Side-chain replacements in a nanobody against GALT6

The target was hydroxyproline O-galactosyltransferase GALT6 from Arabidopsis thaliana.

Target sequence: NIMELPCGLTLGSHITVVGKPRAAHSEKDPKISMLKEGDEAVKVSQFKLELQGLKAVEGEEPPRILHLNPRLKGDWSGKPVIEQNTCYRMQWGSAQRCEGWRSRDDEETVDGQVKCEKWARDDSITSKEEESSKAASWWLSRLIGRSKKVTVEWPFPFTVDKLFVLTLSAGLEGYHVSVDGKHVTSFPYRTGFTLEDATGLTINGDIDVHSVFAG

Starting nanobody, numbered sequentially along the chain: QLQLQESGPGLVKPSETLSLTCTVSGGSISSGGYYWGWIRQPPGKGLEWIGHIDYSGSTYYNPSLENRVTISVDTSKNQFSLKLSSVTAADTAVYYCARGRTYSWNEVLFDYRGQGTLVTVSS

All structures and outcomes here were computed rather than measured, so experiments might show different effects on binding.

The first trial made p.Tyr103Asp in the binder's CDR3 loop, where the tyrosine had rested against target Arg71 and Trp76. The modelled interface improved, and the variant became the working design. Asp103 only grazed target Lys31 and Trp92, so direct contacts explained little, although a small acidic residue may have suited the basic groups nearby.

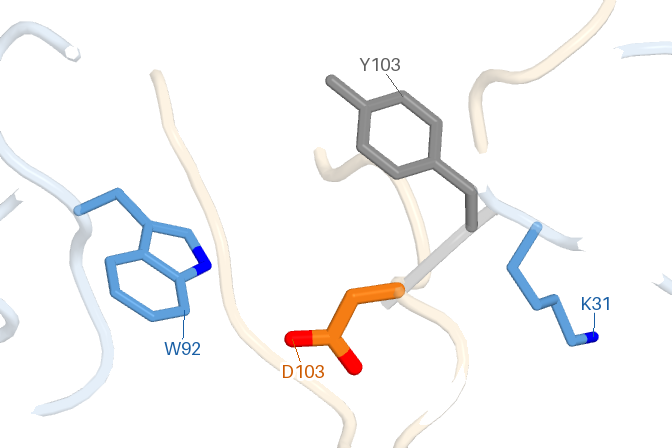
The replacement p.Tyr103Asp, with the old side chain (gray) overlaid on the new pose, the new one in orange, and target Lys31 and Trp92 in blue. Here and below, any dashes link polar atoms that lie close in one sampled model; only those that persist from model to model count as bonds in the text.

Trial 2 paired p.His52Ser, at a CDR2 position with no stable target contact, with p.Thr102Tyr, at a CDR3 position lying against target Lys31. The pair was predicted to be slightly beneficial and was kept. Ser52 remained unengaged and Tyr102 still met Lys31. The ring perhaps offered more surface to the lysine, but neither replacement was tested alone.

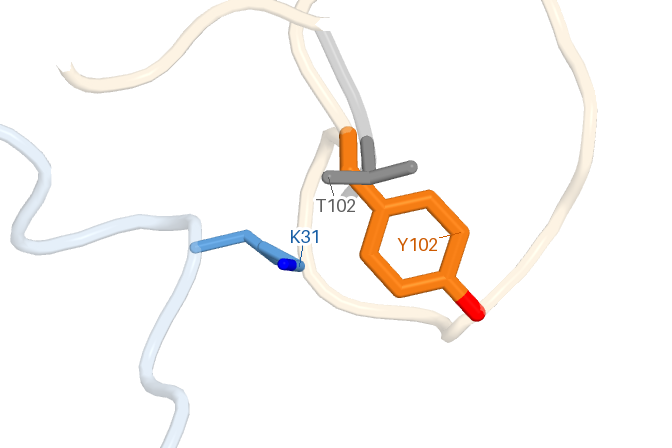
The replacement p.Thr102Tyr beside target Lys31.

In trial 3, p.Ser52His restored the noncontacting histidine, while p.Ser104Ala removed a CDR3 hydroxyl that had hydrogen bonded to target Gln46. The predicted effect was neutral, and the working design stood. Ala104 leaned on target Ile32, suggesting that a nonpolar contact could make up for the lost bond.

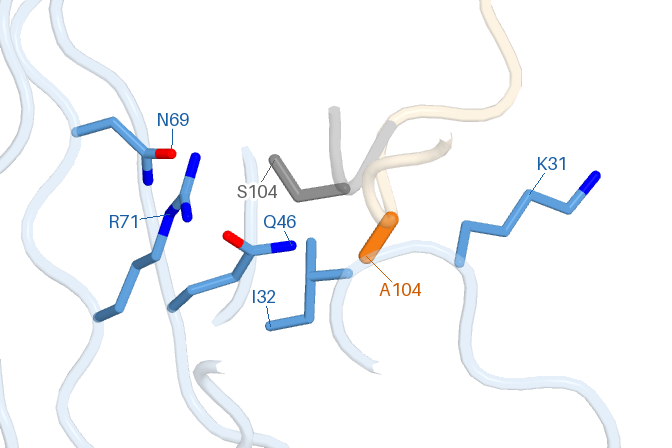
The replacement p.Ser104Ala with target Lys31, Ile32 and Gln46.

Trial 4 combined p.Ser52His with the framework replacements p.Asn62Ala and p.Pro63Asp, all at positions lacking lasting target contacts. The variant roughly matched the working design in silico and was set aside. The new residues found no partners either. Elsewhere, binder Tyr55 and Tyr102 reached target Met34 while binder Trp49 left target Met90, changes that may have offset each other.

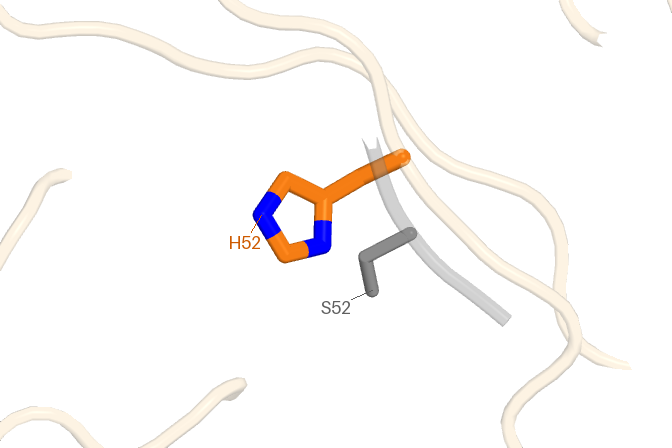
The replacement p.Ser52His, with no target residue near enough to draw.

Trial 5 joined p.Ser52His to p.Arg101Tyr, replacing a CDR3 arginine that had lain against target Met34. The modelled interface deteriorated sharply, and the pair was dropped. No reliable pose emerged from which to read contacts. Since His52 had appeared in neutral variants, losing the arginine's charge or flexibility was the likelier cause.

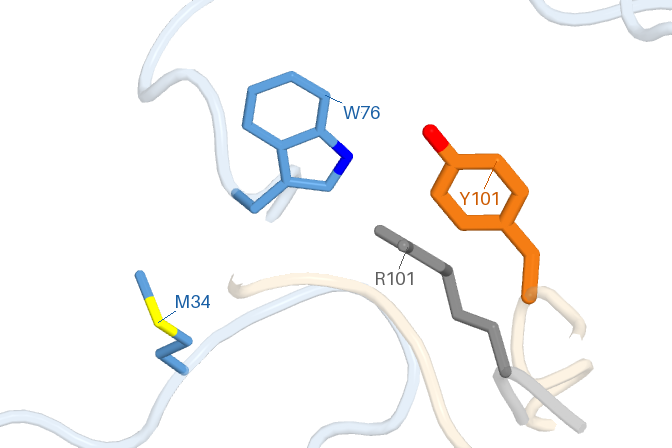
The replacement p.Arg101Tyr with target Met34 and Trp76.

In trial 6, p.Ser52His accompanied p.Val108Lys, at a CDR3 valine that had just brushed target Met90. This variant underperformed in silico and was not kept. Lys108 touched Met90 just as lightly, and binder Trp105 lost contact with target Gly205. The branched valine may have supported the loop's shape better than a long, charged lysine.

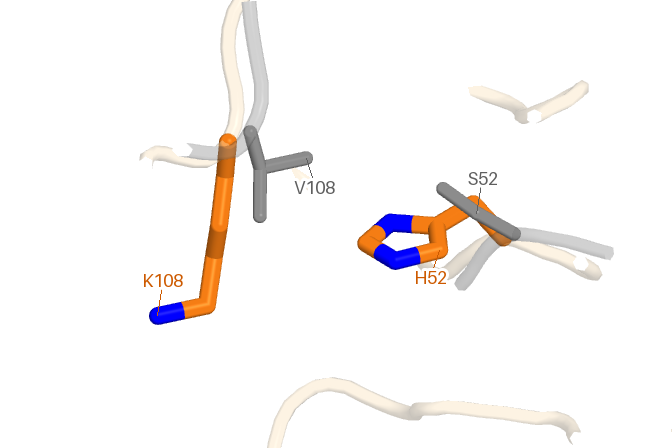
The replacements p.Val108Lys and p.Ser52His, with no target residue near enough to draw.

Trial 7 made p.Ser104His alone, again replacing the serine bonded to target Gln46. It was predicted to be beneficial and entered the working design. His104 settled against Val44 on a target strand, so a ring that reached this nonpolar surface seemed worth more than the serine's hydrogen bond.

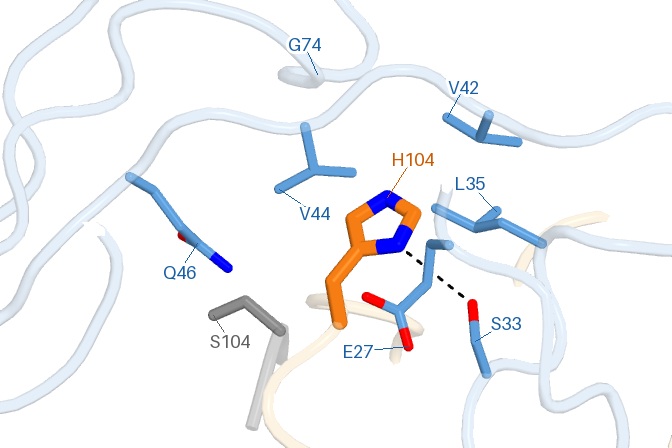
The replacement p.Ser104His among target Val42, Val44 and Gln46.

Trial 8 brought together p.Ser52His, p.His104Ser and p.Glu107Asp. In CDR3, His104 had touched target Val44, and Glu107 had formed salt bridges with target Lys48 and Arg64. The set was predicted to be strongly deleterious and was discarded. Ser104 bonded to target Gln46 and Asp107 kept both bridges, but the pose moved, breaking framework contacts with target Arg89 and Met90. The shorter acid may have pulled the binder out of place, compounding the loss of the histidine.

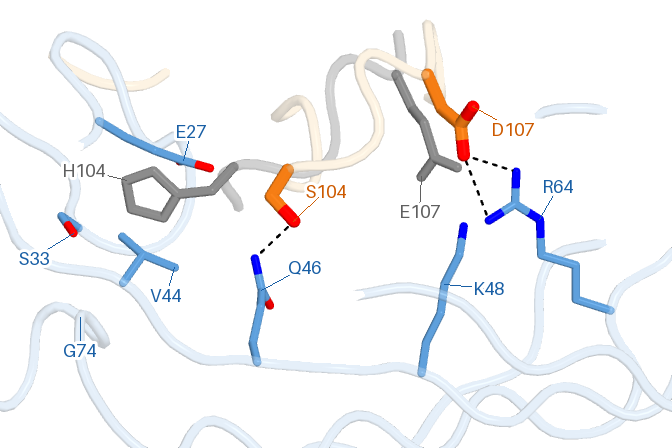
The replacements p.His104Ser and p.Glu107Asp with target Val44, Gln46, Lys48 and Arg64.

Trial 9 made p.Ser52His, p.Tyr102Phe and p.His104Ser. By then binder Tyr102 rested on target Met34, and His104 on target Val44. The variant underperformed by a wide margin in silico, leaving the working design unchanged. Phe102 and Ser104 both met target Lys31, and binder Trp105 lost target Asn204. The tyrosine hydroxyl may have helped orient the loop, but its effect could not be separated from the reversal at 104.

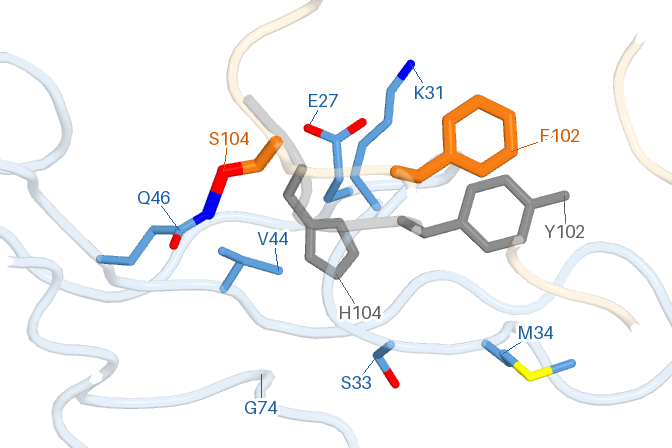
The replacements p.His104Ser and p.Tyr102Phe with target Lys31, Met34 and Val44.

In trial 10, p.Ser52His and p.His104Ser came with p.Gly100Asp in CDR3. Of the old residues, only His104 had a steady partner, target Val44. The modelled interface deteriorated greatly, and nothing was retained. Asp100 formed a salt bridge with target Lys31 and Ser104 bonded to target Glu27, but the binder shifted and its Trp105 left target Asn204 and Gly205. The new bridge possibly favored a poorer pose, adding to the cost of removing His104.

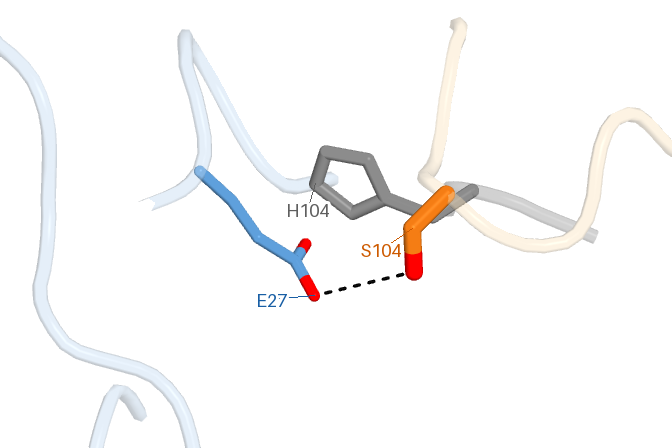
The replacement p.His104Ser near target Glu27, with the old binder overlaid on the new pose.

Trial 11 combined p.Ser52His, p.Asp103Tyr and p.His104Asp. The backbone of binder Asp103 had bonded to target Gln46, while His104 lay on target Val44. The prediction was strongly deleterious, and the set was dropped. In an altered pose, both new CDR3 residues pressed against target Lys31, and Asp104 bonded to target Gln46 and the backbone of Lys31 and Ile32. These polar contacts apparently did not repay the undoing of two earlier gains.

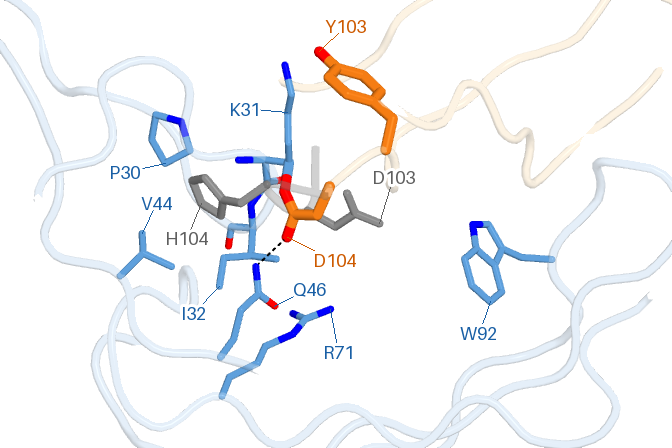
The replacements p.His104Asp and p.Asp103Tyr with target Lys31, Ile32, Val44 and Gln46.

Trial 12 paired p.Ser52His with p.His104Glu, exchanging the ring on target Val44 for a flexible acid. The variant heavily underperformed in silico and was rejected. It could not be placed on the target with confidence. A carboxylate was plausibly ill suited to a largely nonpolar patch bordered by target Glu27.

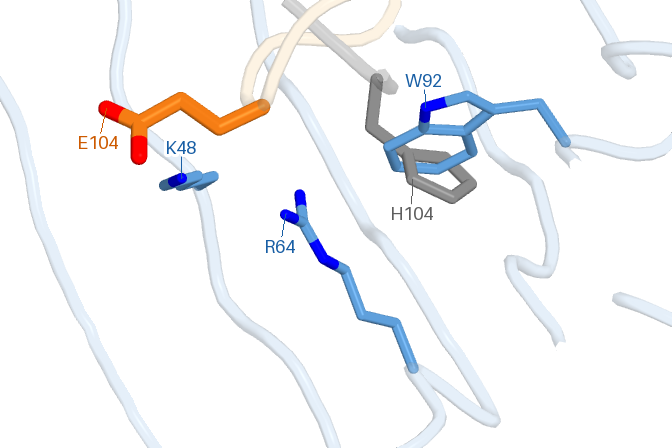
The replacement p.His104Glu with target Lys48, Arg64 and Trp92, the old binder overlaid on the new pose.

Trial 13 made p.Gly32Arg and p.Gly33Ser in CDR1, p.Ser52His in CDR2, and p.His104Phe and p.Tyr112Ser in CDR3. Only His104, on target Val44, had been consistently engaged. The modelled interface improved, and all five replacements passed into the working design. Phe104 nestled among target Glu27, Ile32, Ser33, Val42 and Val44, and Arg32 formed a salt bridge with target Asp39. Binder Ser33 and Ser112 skimmed target Met34 and Gln91, respectively, while binder Trp105 gained a hydrogen bond to target Asn69. Fuller nonpolar packing and the new charge pair were both plausible contributors, though no single replacement could be credited.

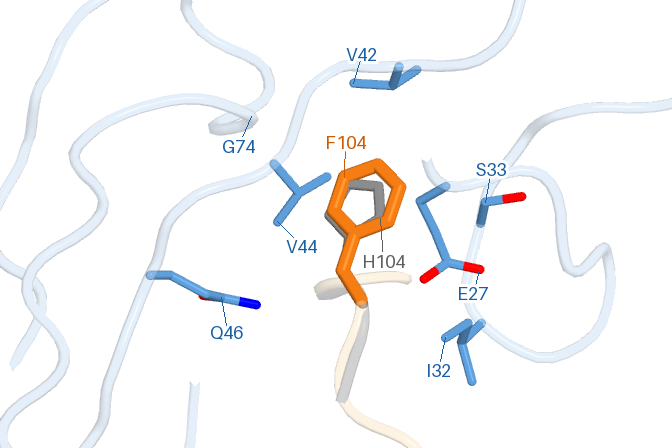
The replacement p.His104Phe among target Glu27, Ile32, Ser33, Val42 and Val44.

Trial 14 tested p.Trp105Gly. This CDR3 tryptophan had hydrogen bonded to target Gln46 and Asn69 and lain across Gln46, Phe47, Lys48, Asn204 and Gly205. Its removal was predicted to be highly deleterious, so it stayed. Gly105 scarcely reached target Lys31, the pose changed, and binder Asp103 lost its backbone bond to target Gln46. The broad indole probably anchored the loop, which a flexible glycine could not do.

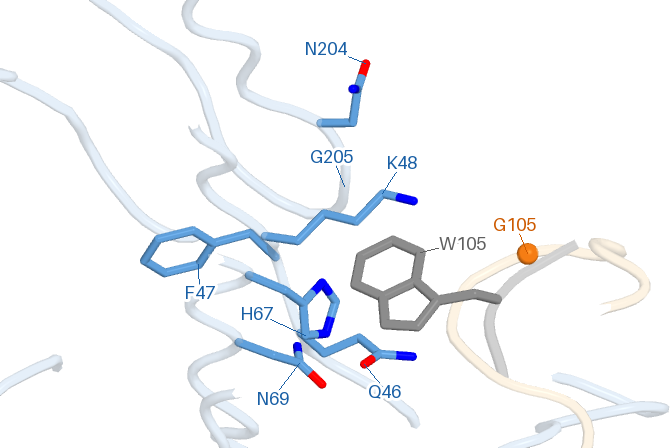
The replacement p.Trp105Gly with target Gln46, Phe47, Lys48, Asn69, Asn204 and Gly205.

In trial 15, p.Tyr55His in CDR2 came with p.Asn106Gln and p.Ser112Tyr in CDR3. The old residues had touched target Lys36, Ile32 and, faintly, Gln91, respectively. The modelled interface was about as good as before, and the working design stood. His55 met target Met34 and bonded to Glu37, Gln106 bonded to target Asp29, and Tyr112 remained marginal. These positions seemed to trade partners at little cost.

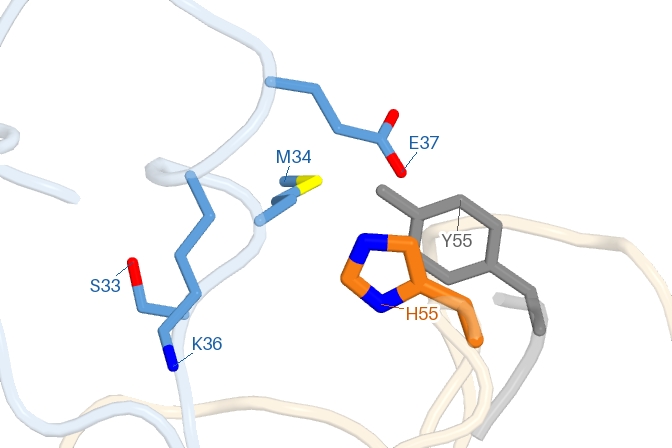
The replacement p.Tyr55His with target Met34, Lys36 and Glu37.

Trial 16 made p.Ser33His, p.Phe104Leu and p.Ser112His. The two binder serines had grazed target Met34 and Gln91, while Phe104 had covered the patch around target Val42 and Val44. The combination was predicted to be neutral and was not adopted. Leu104 contacted target Leu35, Val44, Gln46 and Gly74, whereas the histidines made little or no contact. A sizeable aliphatic side chain thus appeared able to stand in for the ring.

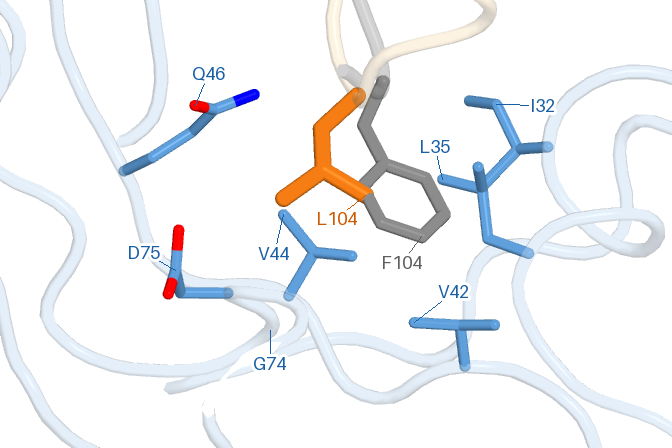
The replacement p.Phe104Leu among target Leu35, Val44, Gln46 and Gly74.

Trial 17 paired p.Tyr55Lys with p.Ser112Tyr, replacing a ring that lay on target Lys36 and a serine at the edge of target Gln91. The modelled interface deteriorated severely, and both were discarded. Lys55 found no stable partner, while Tyr112 only brushed Gln91. Because Tyr112 had also appeared in a neutral variant, the lysine was the likelier cause, perhaps through lost ring packing and repulsion from target Lys36.

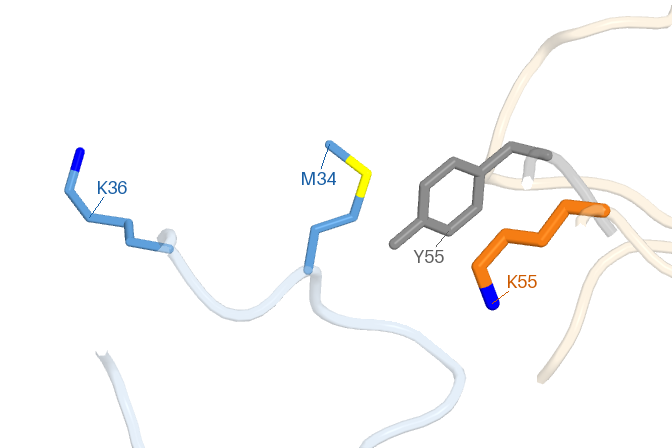
The replacement p.Tyr55Lys with target Met34 and Lys36.

Trial 18 combined p.Ser58Lys in CDR2 with p.Asn106Met and p.Phe110Tyr in CDR3. Ser58 had skimmed target Lys36, Asn106 had rested on target Ile32, and Phe110 had paired its backbone with those of target Met90 and Trp92. The variant greatly underperformed in silico and was not kept. Tyr110 preserved the pairing, but Lys58 and Met106 held no contacts, and binder Trp105 lost its hydrogen bond to target Gln46. Positive charge near target Lys36 or a disturbed CDR3 might have been responsible, but the cause was not isolated.

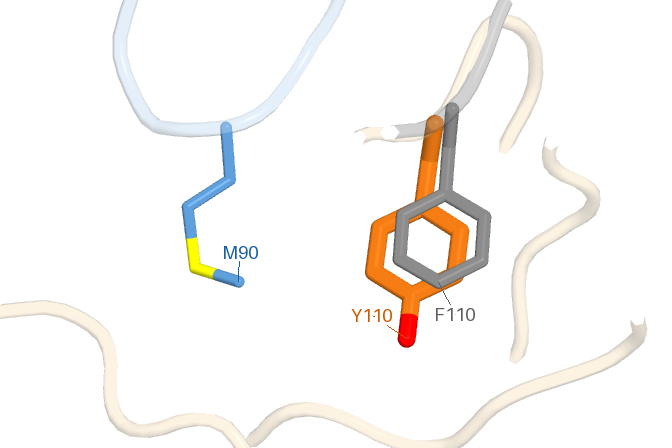
The replacement p.Phe110Tyr beside target Met90.

The best design overall came from trial 13 and far outperformed the starting nanobody in silico, with a confidently predicted interface. It carried p.Gly32Arg, p.Gly33Ser, p.Thr102Tyr, p.Tyr103Asp, p.Ser104Phe and p.Tyr112Ser, with position 52 back at its original histidine.

Final sequence: QLQLQESGPGLVKPSETLSLTCTVSGGSISSRSYYWGWIRQPPGKGLEWIGHIDYSGSTYYNPSLENRVTISVDTSKNQFSLKLSSVTAADTAVYYCARGRYDFWNEVLFDSRGQGTLVTVSS

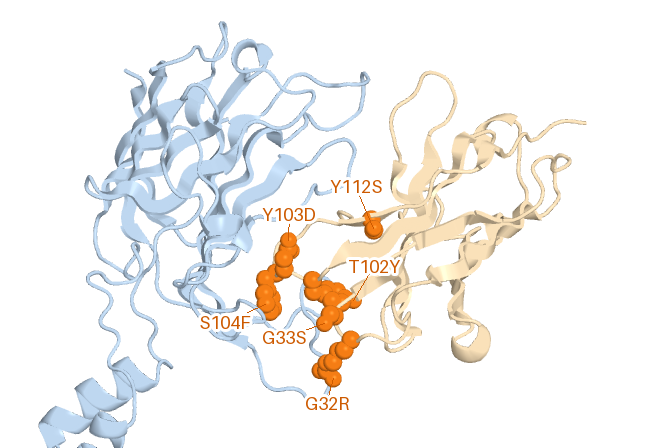
The final complex, with the target pale blue, the binder pale orange and side chains that differ from the start as orange spheres.

Taken together, the predictions favored an interface carried by CDR3. At its center were a large, uncharged residue at 104, such as phenylalanine or leucine, against target Val44, tryptophan at 105 across target Gln46 to Lys48, and glutamate at 107 reaching target Lys48 and Arg64. Aspartate was preferred to tyrosine at 103, and less direct evidence supported binder Arg101, Tyr102 and Val108. Binder Leu109 and the backbone of Phe110 held the region around target Met90 and Trp92, assisted by framework Ile39, Leu47, Trp49 and Arg113. At the rim, the favored design placed an arginine at 32 near target Asp39 and a ring at 55 beside target Lys36.

The predictions disfavored removing binder Trp105, and also variants with an acid at 100 or 104, a shorter acid at 107, or lysine at 55, 58 or 108, although those were tested only alongside other replacements. New salt bridges and hydrogen bonds did not rescue the modelled interface when the tryptophan's packing was disturbed.